# Side-chain edits to a minibinder against a BolA family regulator

The target is a BolA family transcriptional regulator from Pseudomonadota.

Target sequence: MRSLQAKLQLILKAKFNPEYLEIIDDTYKHQGHLNTPYLEETHFTVFIVSQDFQAISRLERHQRIMTVLREFFETQLHALSIKALTPAEYQKFFEIDGAPQKHLLQS

Starting binder sequence: GPTLMLLFIMEENGKFMLMLAIADEEGDFTNYRIFTFDTREEAENRMETFRVRPELLEEIIRKILGTDAKFSFEFSTNEQGDIVIIVEEIQ

Computed backbone of the complex, before any changes:
Amino acid sequence: MRSLQAKLQLILKAKFNPEYLEIIDDTYKHQGHLNTPYLEETHFTVFIVSQDFQAISRLERHQRIMTVLREFFETQLHALSIKALTPAEYQKFFEIDGAPQKHLLQS
Amino acid sequence: GPTLMLLFIMEENGKFMLMLAIADEEGDFTNYRIFTFDTREEAENRMETFRVRPELLEEIIRKILGTDAKFSFEFSTNEQGDIVIIVEEIQ
Repeated sequence: MRSLQAKLQLILKAKFNPEYLEIIDDTYKHQGHLNTPYLEETHFTVFIVSQDFQAISRLERHQRIMTVLREFFETQLHALSIKALTPAEYQKFFEIDGAPQKHLLQS
Repeated sequence: GPTLMLLFIMEENGKFMLMLAIADEEGDFTNYRIFTFDTREEAENRMETFRVRPELLEEIIRKILGTDAKFSFEFSTNEQGDIVIIVEEIQ
């Protein structure tokens, strides 16, 4: 049985052919972000780098990713954070940050 | 600076979900599933309730933001029928 993380990775790799893809289960990091009783809800972060995002807005990238992932929201996901970059944007992000953070830069 | 949010309907497998998307400073989004309905009519009725009585949506957003800060809200509807929300903290 594949984990939710593995399912997300397979479909995003197939649809966007990313140069870099990281999927982080950060449910525990977002406890308390919602001042509500959603304590047992799953939260993932998708960090995806693809040339397919060239010349399209952050909103359009978001919409395309949500279209691909909608089935998971029906059953398993409560919340999803998306950071969707081109390779050029990713290069600038890495250089500005300087020191890698394990969950964002070293995977 | 002001925060952009979108409330929209997403359909999958015969369910209709109201989704709230919240933009960060870079324009990337975090998406929350707020409500799920068995019919499109129910989801559309809830959207229309928020358009007519936006204070009900403000209450939900304040709970999500989880702070005692004062906020100003601006609501509109885009061409896709999404509710567009601009939220700004008031000093």

All structures and outcomes below reflect how a structure prediction model sees the interface, and none is a laboratory measurement.

## The binder's second strand and the loop that follows

Candidate 1 carries E26P, and predicted binding is reduced relative to the starting design. Binder loop residue Glu26 forms a salt bridge with target Lys83, which proline only grazes, while elsewhere binder Asn13 gains a hydrogen bond to target Glu74. The lost charge need not be the cause, since proline also restricts the backbone and may suit this loop poorly. The starting design remains the running best.

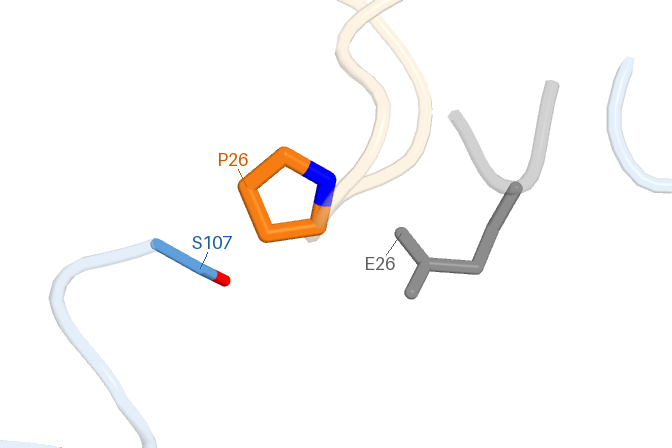
E26P near target Ser107, with the old binder superimposed on the new pose, the old side chain in gray, the new one in orange and the target in blue. Here and below, any dashes link polar atoms that lie close in one sampled model; only those that persist from model to model count as bonds in the text.

With A23Q, candidate 2 has improved predicted binding and becomes the running best. Neither alanine nor glutamine makes a persistent target contact from this site on the second strand. Binder Asp28 newly rests against target Ile82, so the effect may be indirect, but the contacts offer no clear explanation.

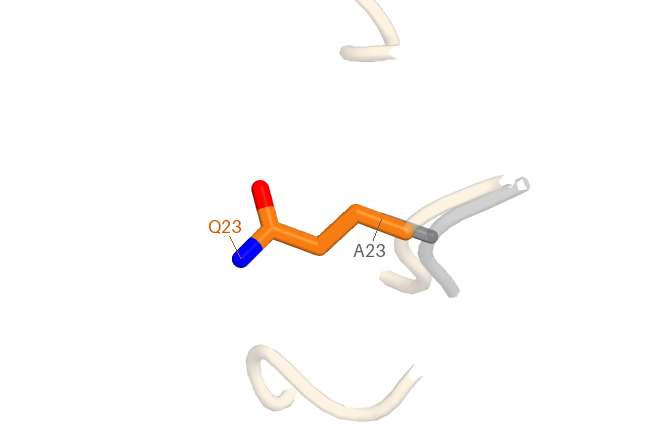
A23Q, with no target residue near enough to be shown.

Candidate 3 introduces M17F, and predicted binding is greatly reduced. Both side chains lie against target Phe73 and Glu74 from the second strand. However, binder Glu12 and Lys15 stop packing against Glu74, while binder Asn13 gains a hydrogen bond to it. A rigid ring may fit the end of this target helix less well than flexible methionine, which is retained.

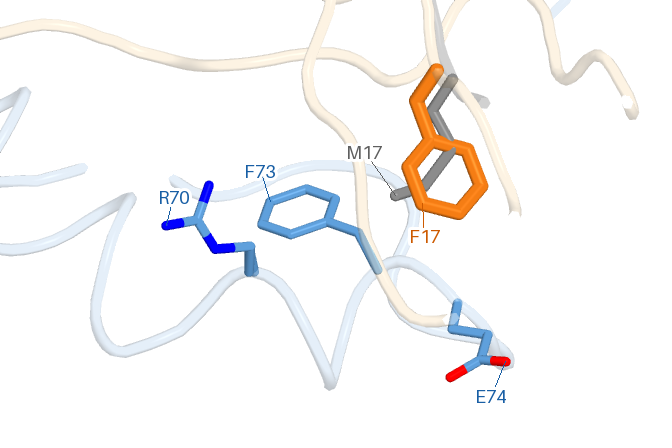
M17F beside target Arg70, Phe73 and Glu74.

In candidate 4, M19F gives improved predicted binding. On the second strand, binder Met19 contacts target Phe73, whereas Phe19 reaches both Phe73 and Met66. Binder Phe8 also comes against Met66, and binder Asn13 hydrogen bonds to target Glu74. The fuller hydrophobic cluster plausibly outweighs the packing lost between binder Met10 and Phe73, and between binder Glu12 and Lys15 and Glu74. This edit joins A23Q in the running best.

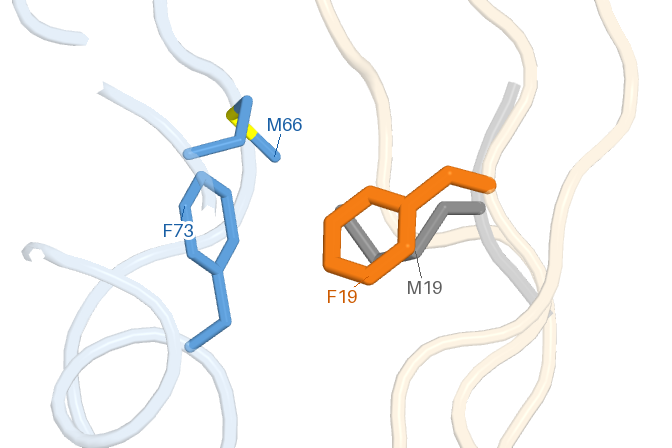
M19F with target Met66 and Phe73.

E26D, in candidate 5, leaves predicted binding unchanged. Aspartate is a methylene group shorter than glutamate but still forms the salt bridge with target Lys83. The binder loop appears to accommodate either length, and the edit is not carried forward.

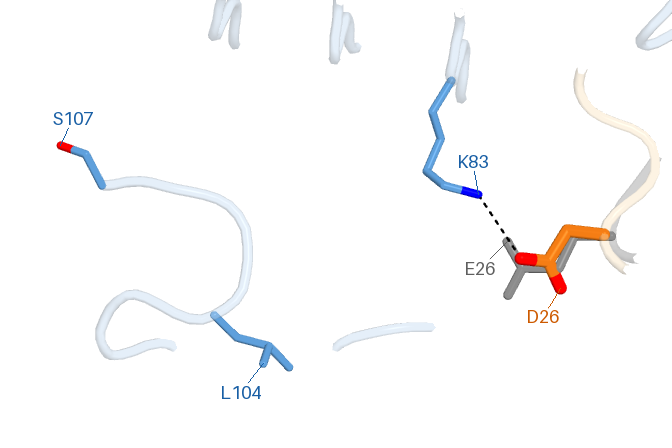
E26D with target Lys83, Leu104 and Ser107.

## The binder's first strand and the flanks of the interface

Candidate 6 makes the edit L6Y, and predicted binding stays about the same. Binder Leu6, on the first strand, only brushes target Leu59 and His62, while the larger tyrosine settles against Leu59. The closer contact brings no evident benefit, so the running best keeps leucine.

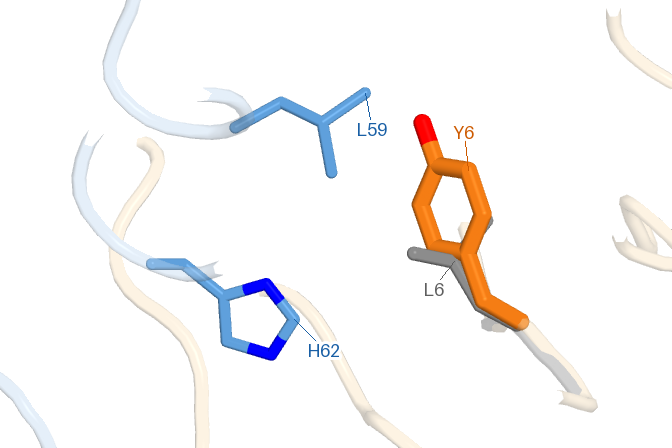
L6Y next to target Leu59 and His62.

For I60M, candidate 7, predicted binding is essentially unchanged. This position lies on the binder's second helix, where isoleucine and methionine each lean on target Tyr38. Either nonpolar side chain seems adequate against that ring, and isoleucine stays.

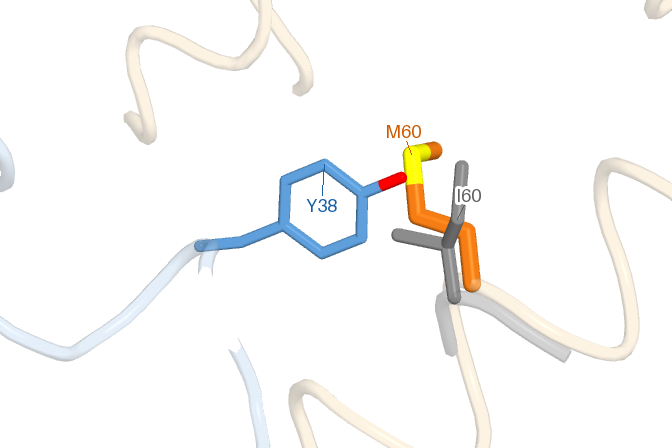
I60M beside target Tyr38.

Candidate 8 carries M10W, and predicted binding is sharply reduced. Binder Met10 extends from the first strand to target Met66 and Arg70. With tryptophan, the complex cannot be modelled reliably, so there are no new contacts to interpret. The bulky indole may be too large for the space against the target helix, and the edit is dropped.

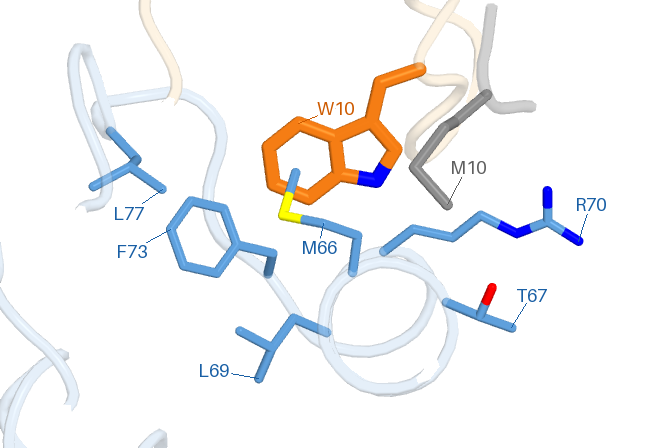
M10W among target Met66, Thr67, Leu69, Arg70, Phe73 and Leu77.

With R33S in candidate 9, predicted binding is unchanged. Binder Arg33, on the third strand, lies against target Phe73 and hydrogen bonds to its backbone. Serine gives up these contacts but preserves the main-chain pairing with target His78, which may be what matters here. Elsewhere, binder Tyr32 leaves target Leu39, and binder Glu12 approaches the like charges of target Glu71 and Glu74. The running best is kept.

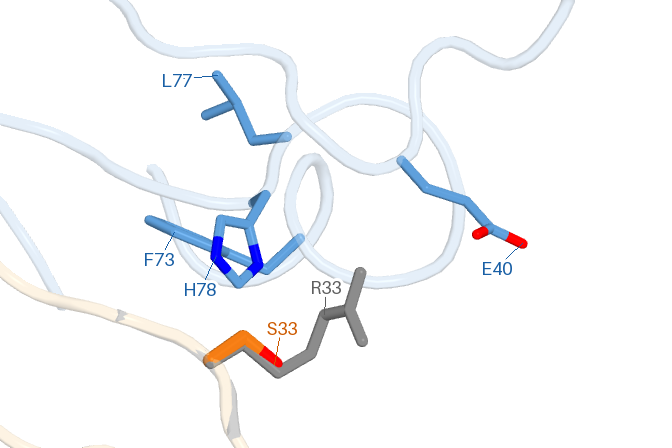
R33S with target Glu40, Phe73, Leu77 and His78.

Candidate 10, E26S, shows no real change in predicted binding. Serine cannot form the binder loop's salt bridge and makes only glancing contact with target Arg58 and Lys83. The bridge therefore looks dispensable, which points to backbone restriction as the likelier cost of proline in candidate 1. Glutamate stays in the running best.

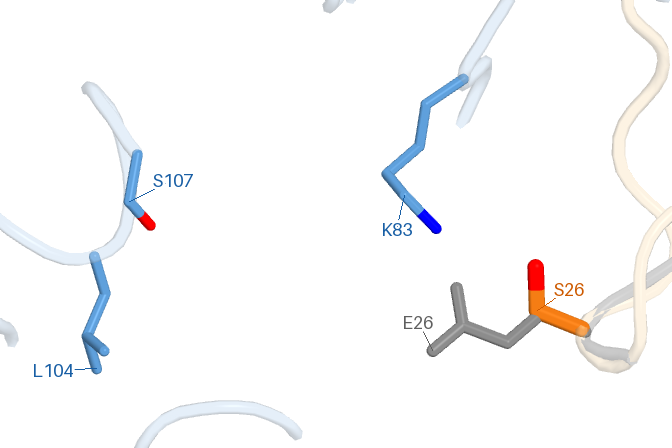
E26S near target Lys83, Leu104 and Ser107.

## Around target His62 and the paired strands

Candidate 11 introduces A21N, and predicted binding is greatly reduced. Binder Ala21, on the second strand, scarcely reaches target His62, whereas asparagine hydrogen bonds to it. Among other shifts, binder Phe8 loses its packing against target His62 and Met66, and binder Glu11 loses its backbone hydrogen bond to target Arg70. A larger, polar group here probably disturbs the neighbouring hydrophobic contacts by more than its hydrogen bond repays. Alanine is retained.

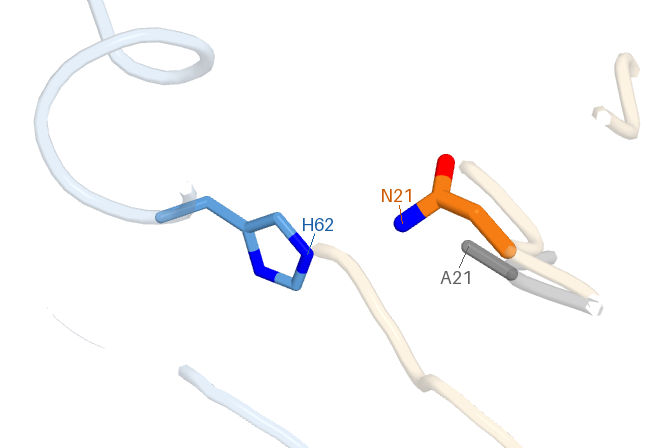
A21N beside target His62.

In candidate 12, the edit is N31S and predicted binding is improved. On the third strand, serine preserves asparagine's hydrogen bond to target His62, its contact with target Met66 and its main-chain pairing with target Leu80. It gives up packing against His62 and a side-chain hydrogen bond to the Leu80 backbone.

Nearby, binder Leu6 now meets target Leu59, and binder Phe8 shifts from target His62 to Gln63. The smaller residue may let the binder's sheet sit more comfortably on the target helix. The running best now carries M19F/A23Q/N31S.

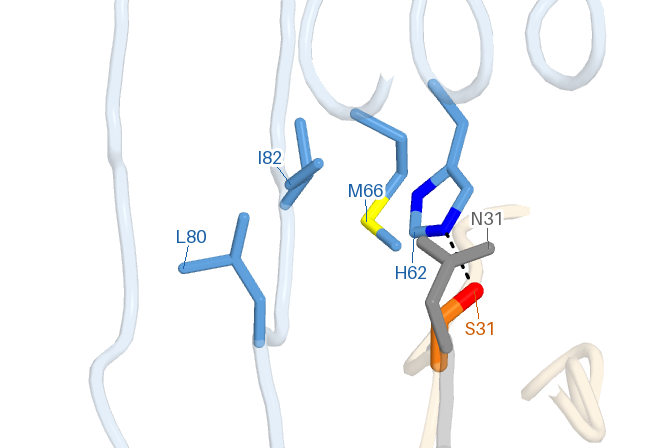
N31S with target His62, Met66, Leu80 and Ile82.

Y32I leaves predicted binding about the same in candidate 13. Binder Tyr32 contacts target Ala79 from the third strand, and isoleucine contacts target His78 instead. Binder Glu12 is no longer close to target Glu71 and Glu74, while binder Glu26 loses a backbone hydrogen bond to target Arg58. These shifts may offset one another or simply matter little, and the edit is not adopted.

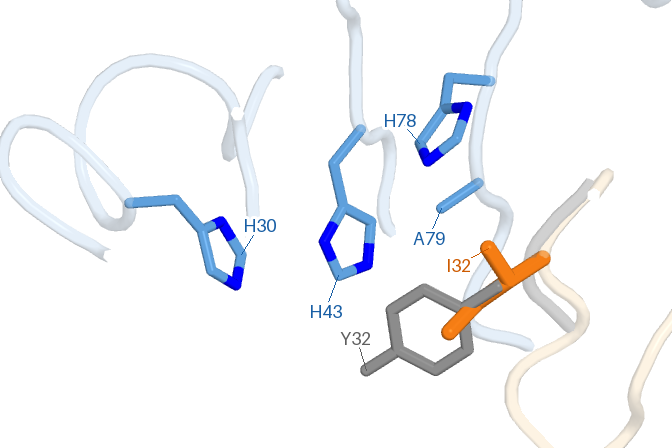
Y32I among target His30, His43, His78 and Ala79.

Candidate 14 applies E26S to the current running best, and predicted binding is again unchanged. The salt bridge to target Lys83 disappears, but the binder loop keeps its backbone hydrogen bond to target Arg58. A charge at this position thus seems optional in this background too. The edit is not carried forward.

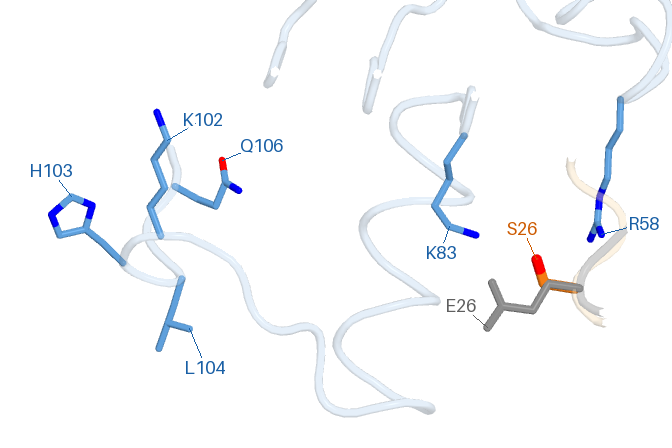
E26S with target Arg58, Lys83, Lys102, His103, Leu104 and Gln106.

With R33Y, candidate 15 is level with the running best in predicted binding. Tyrosine loses arginine's hydrogen bonds to the backbone of target Phe73 and Leu77, along with the packing against Phe73. It lies against target His78 instead and maintains the main-chain pairing there. As with serine, the strand appears to tolerate a very different side chain, and arginine stays.

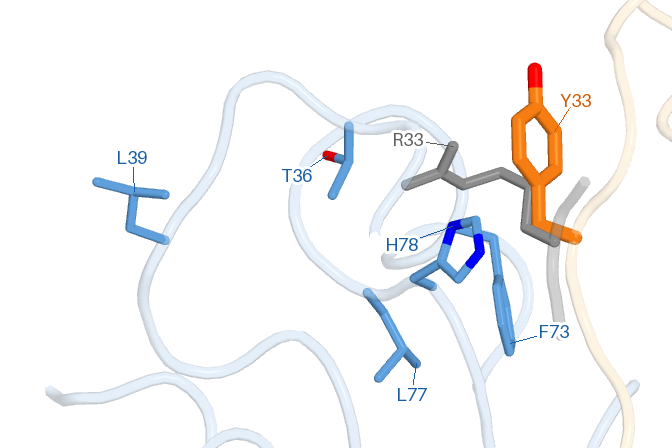
R33Y near target Thr36, Leu39, Phe73, Leu77 and His78.

## The binder's sheet along the target helix

Candidate 16 carries F19V, and predicted binding is reduced. Valine still touches target Phe73 but no longer spans to Met66. Binder Phe8 also loses Met66, binder Met10 loses target Thr67, and binder Glu11 loses its backbone hydrogen bond to target Arg70, although binder Lys15 regains target Glu74. Methionine and valine both miss Met66 and both fare worse than phenylalanine, suggesting that covering Met66 and Phe73 together is valuable. The running best keeps Phe19.

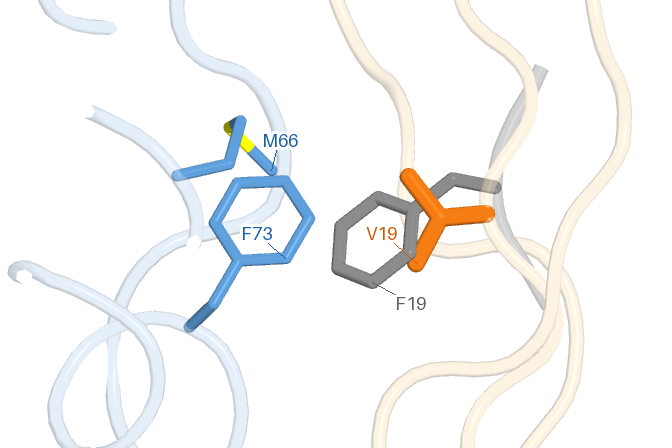
F19V with target Met66 and Phe73.

For E11Q, candidate 17, predicted binding is unchanged. Binder Glu11, on the first strand, hydrogen bonds to target Arg70 through its backbone, whereas glutamine has only marginal contact with that residue. Binder Phe8 also parts from target Met66. These losses are tolerated here, so they probably do not by themselves account for the outcomes of A21N and F19V. The edit is set aside.

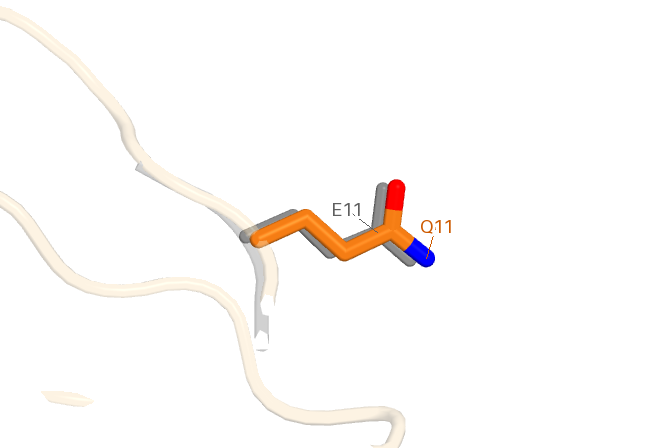
E11Q, with no target residue within drawing range.

Candidate 18 introduces F29Y, with no appreciable change in predicted binding. From the third strand, either ring rests against target Arg58, Leu59 and His62, while the main chain hydrogen bonds to His62 and pairs with target Ile82. Binder Glu26 loses its backbone bond to Arg58 without evident cost. The added hydroxyl seems to contribute little, and phenylalanine is kept.

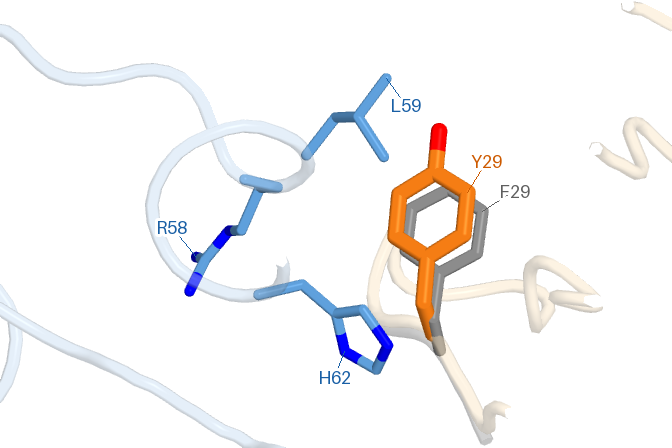
F29Y beside target Arg58, Leu59 and His62.

In candidate 19, R33N leaves predicted binding unchanged. Asparagine keeps a hydrogen bond to the backbone of target Phe73 and the main-chain bonds to target His78, but loses the bond to target Leu77 and the packing against Phe73. Every residue tried at this binder position preserves the pairing with His78, which may explain their similar outcomes. The running best stands.

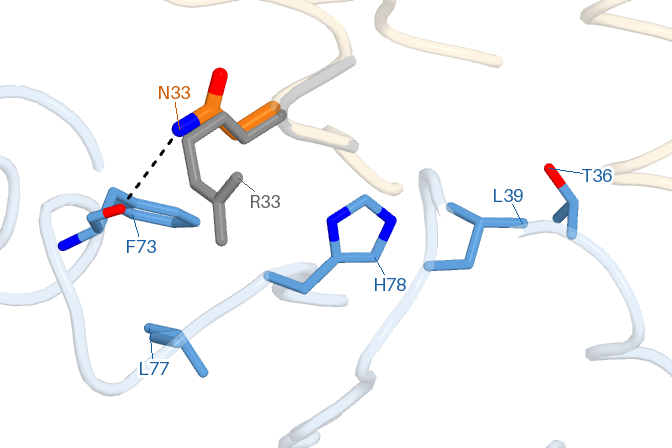
R33N with target Thr36, Leu39, Phe73, Leu77 and His78.

## The interface as a whole

The best design overall is candidate 12, which carries M19F/A23Q/N31S. Its predicted binding is greatly improved over the starting design, and its interface is modelled with confidence.

Final binder sequence: GPTLMLLFIMEENGKFMLFLAIQDEEGDFTSYRIFTFDTREEAENRMETFRVRPELLEEIIRKILGTDAKFSFEFSTNEQGDIVIIVEEIQ

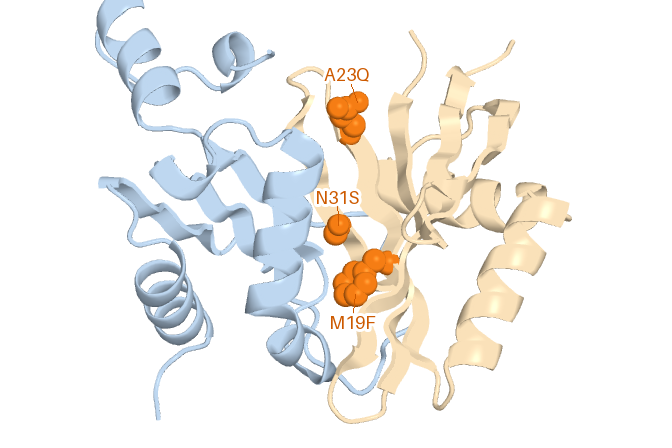
The final complex, with the target in pale blue, the binder in pale orange and the side chains changed by M19F/A23Q/N31S as orange spheres.

The predictions favor a binder whose third strand pairs with the target backbone, joining binder positions 29, 31 and 33 to target Ile82, Leu80 and His78, respectively. Position 29 accepts phenylalanine or tyrosine against target Arg58, Leu59 and His62. At position 31, a small hydrogen-bonding serine is preferred to asparagine. Binder Asp28 forms salt bridges with target Arg58 and Lys83, and binder Thr30 hydrogen bonds to target Ser81, although no edit tests either.

Against the target surface formed by Met66, Arg70 and Phe73, the predictions favor hydrophobic side chains matched to the space available: phenylalanine at binder position 19 and flexible methionines at positions 10 and 17. They also favor a small alanine at position 21 and, for reasons the contacts leave open, glutamine at position 23.

Binder positions 6, 11, 32, 33 and 60 tolerate the replacements tried, and position 26 appears not to need its charge. The changes to avoid, according to the predictions, are tryptophan at 10, phenylalanine at 17, a short valine at 19, asparagine at 21 and proline at 26.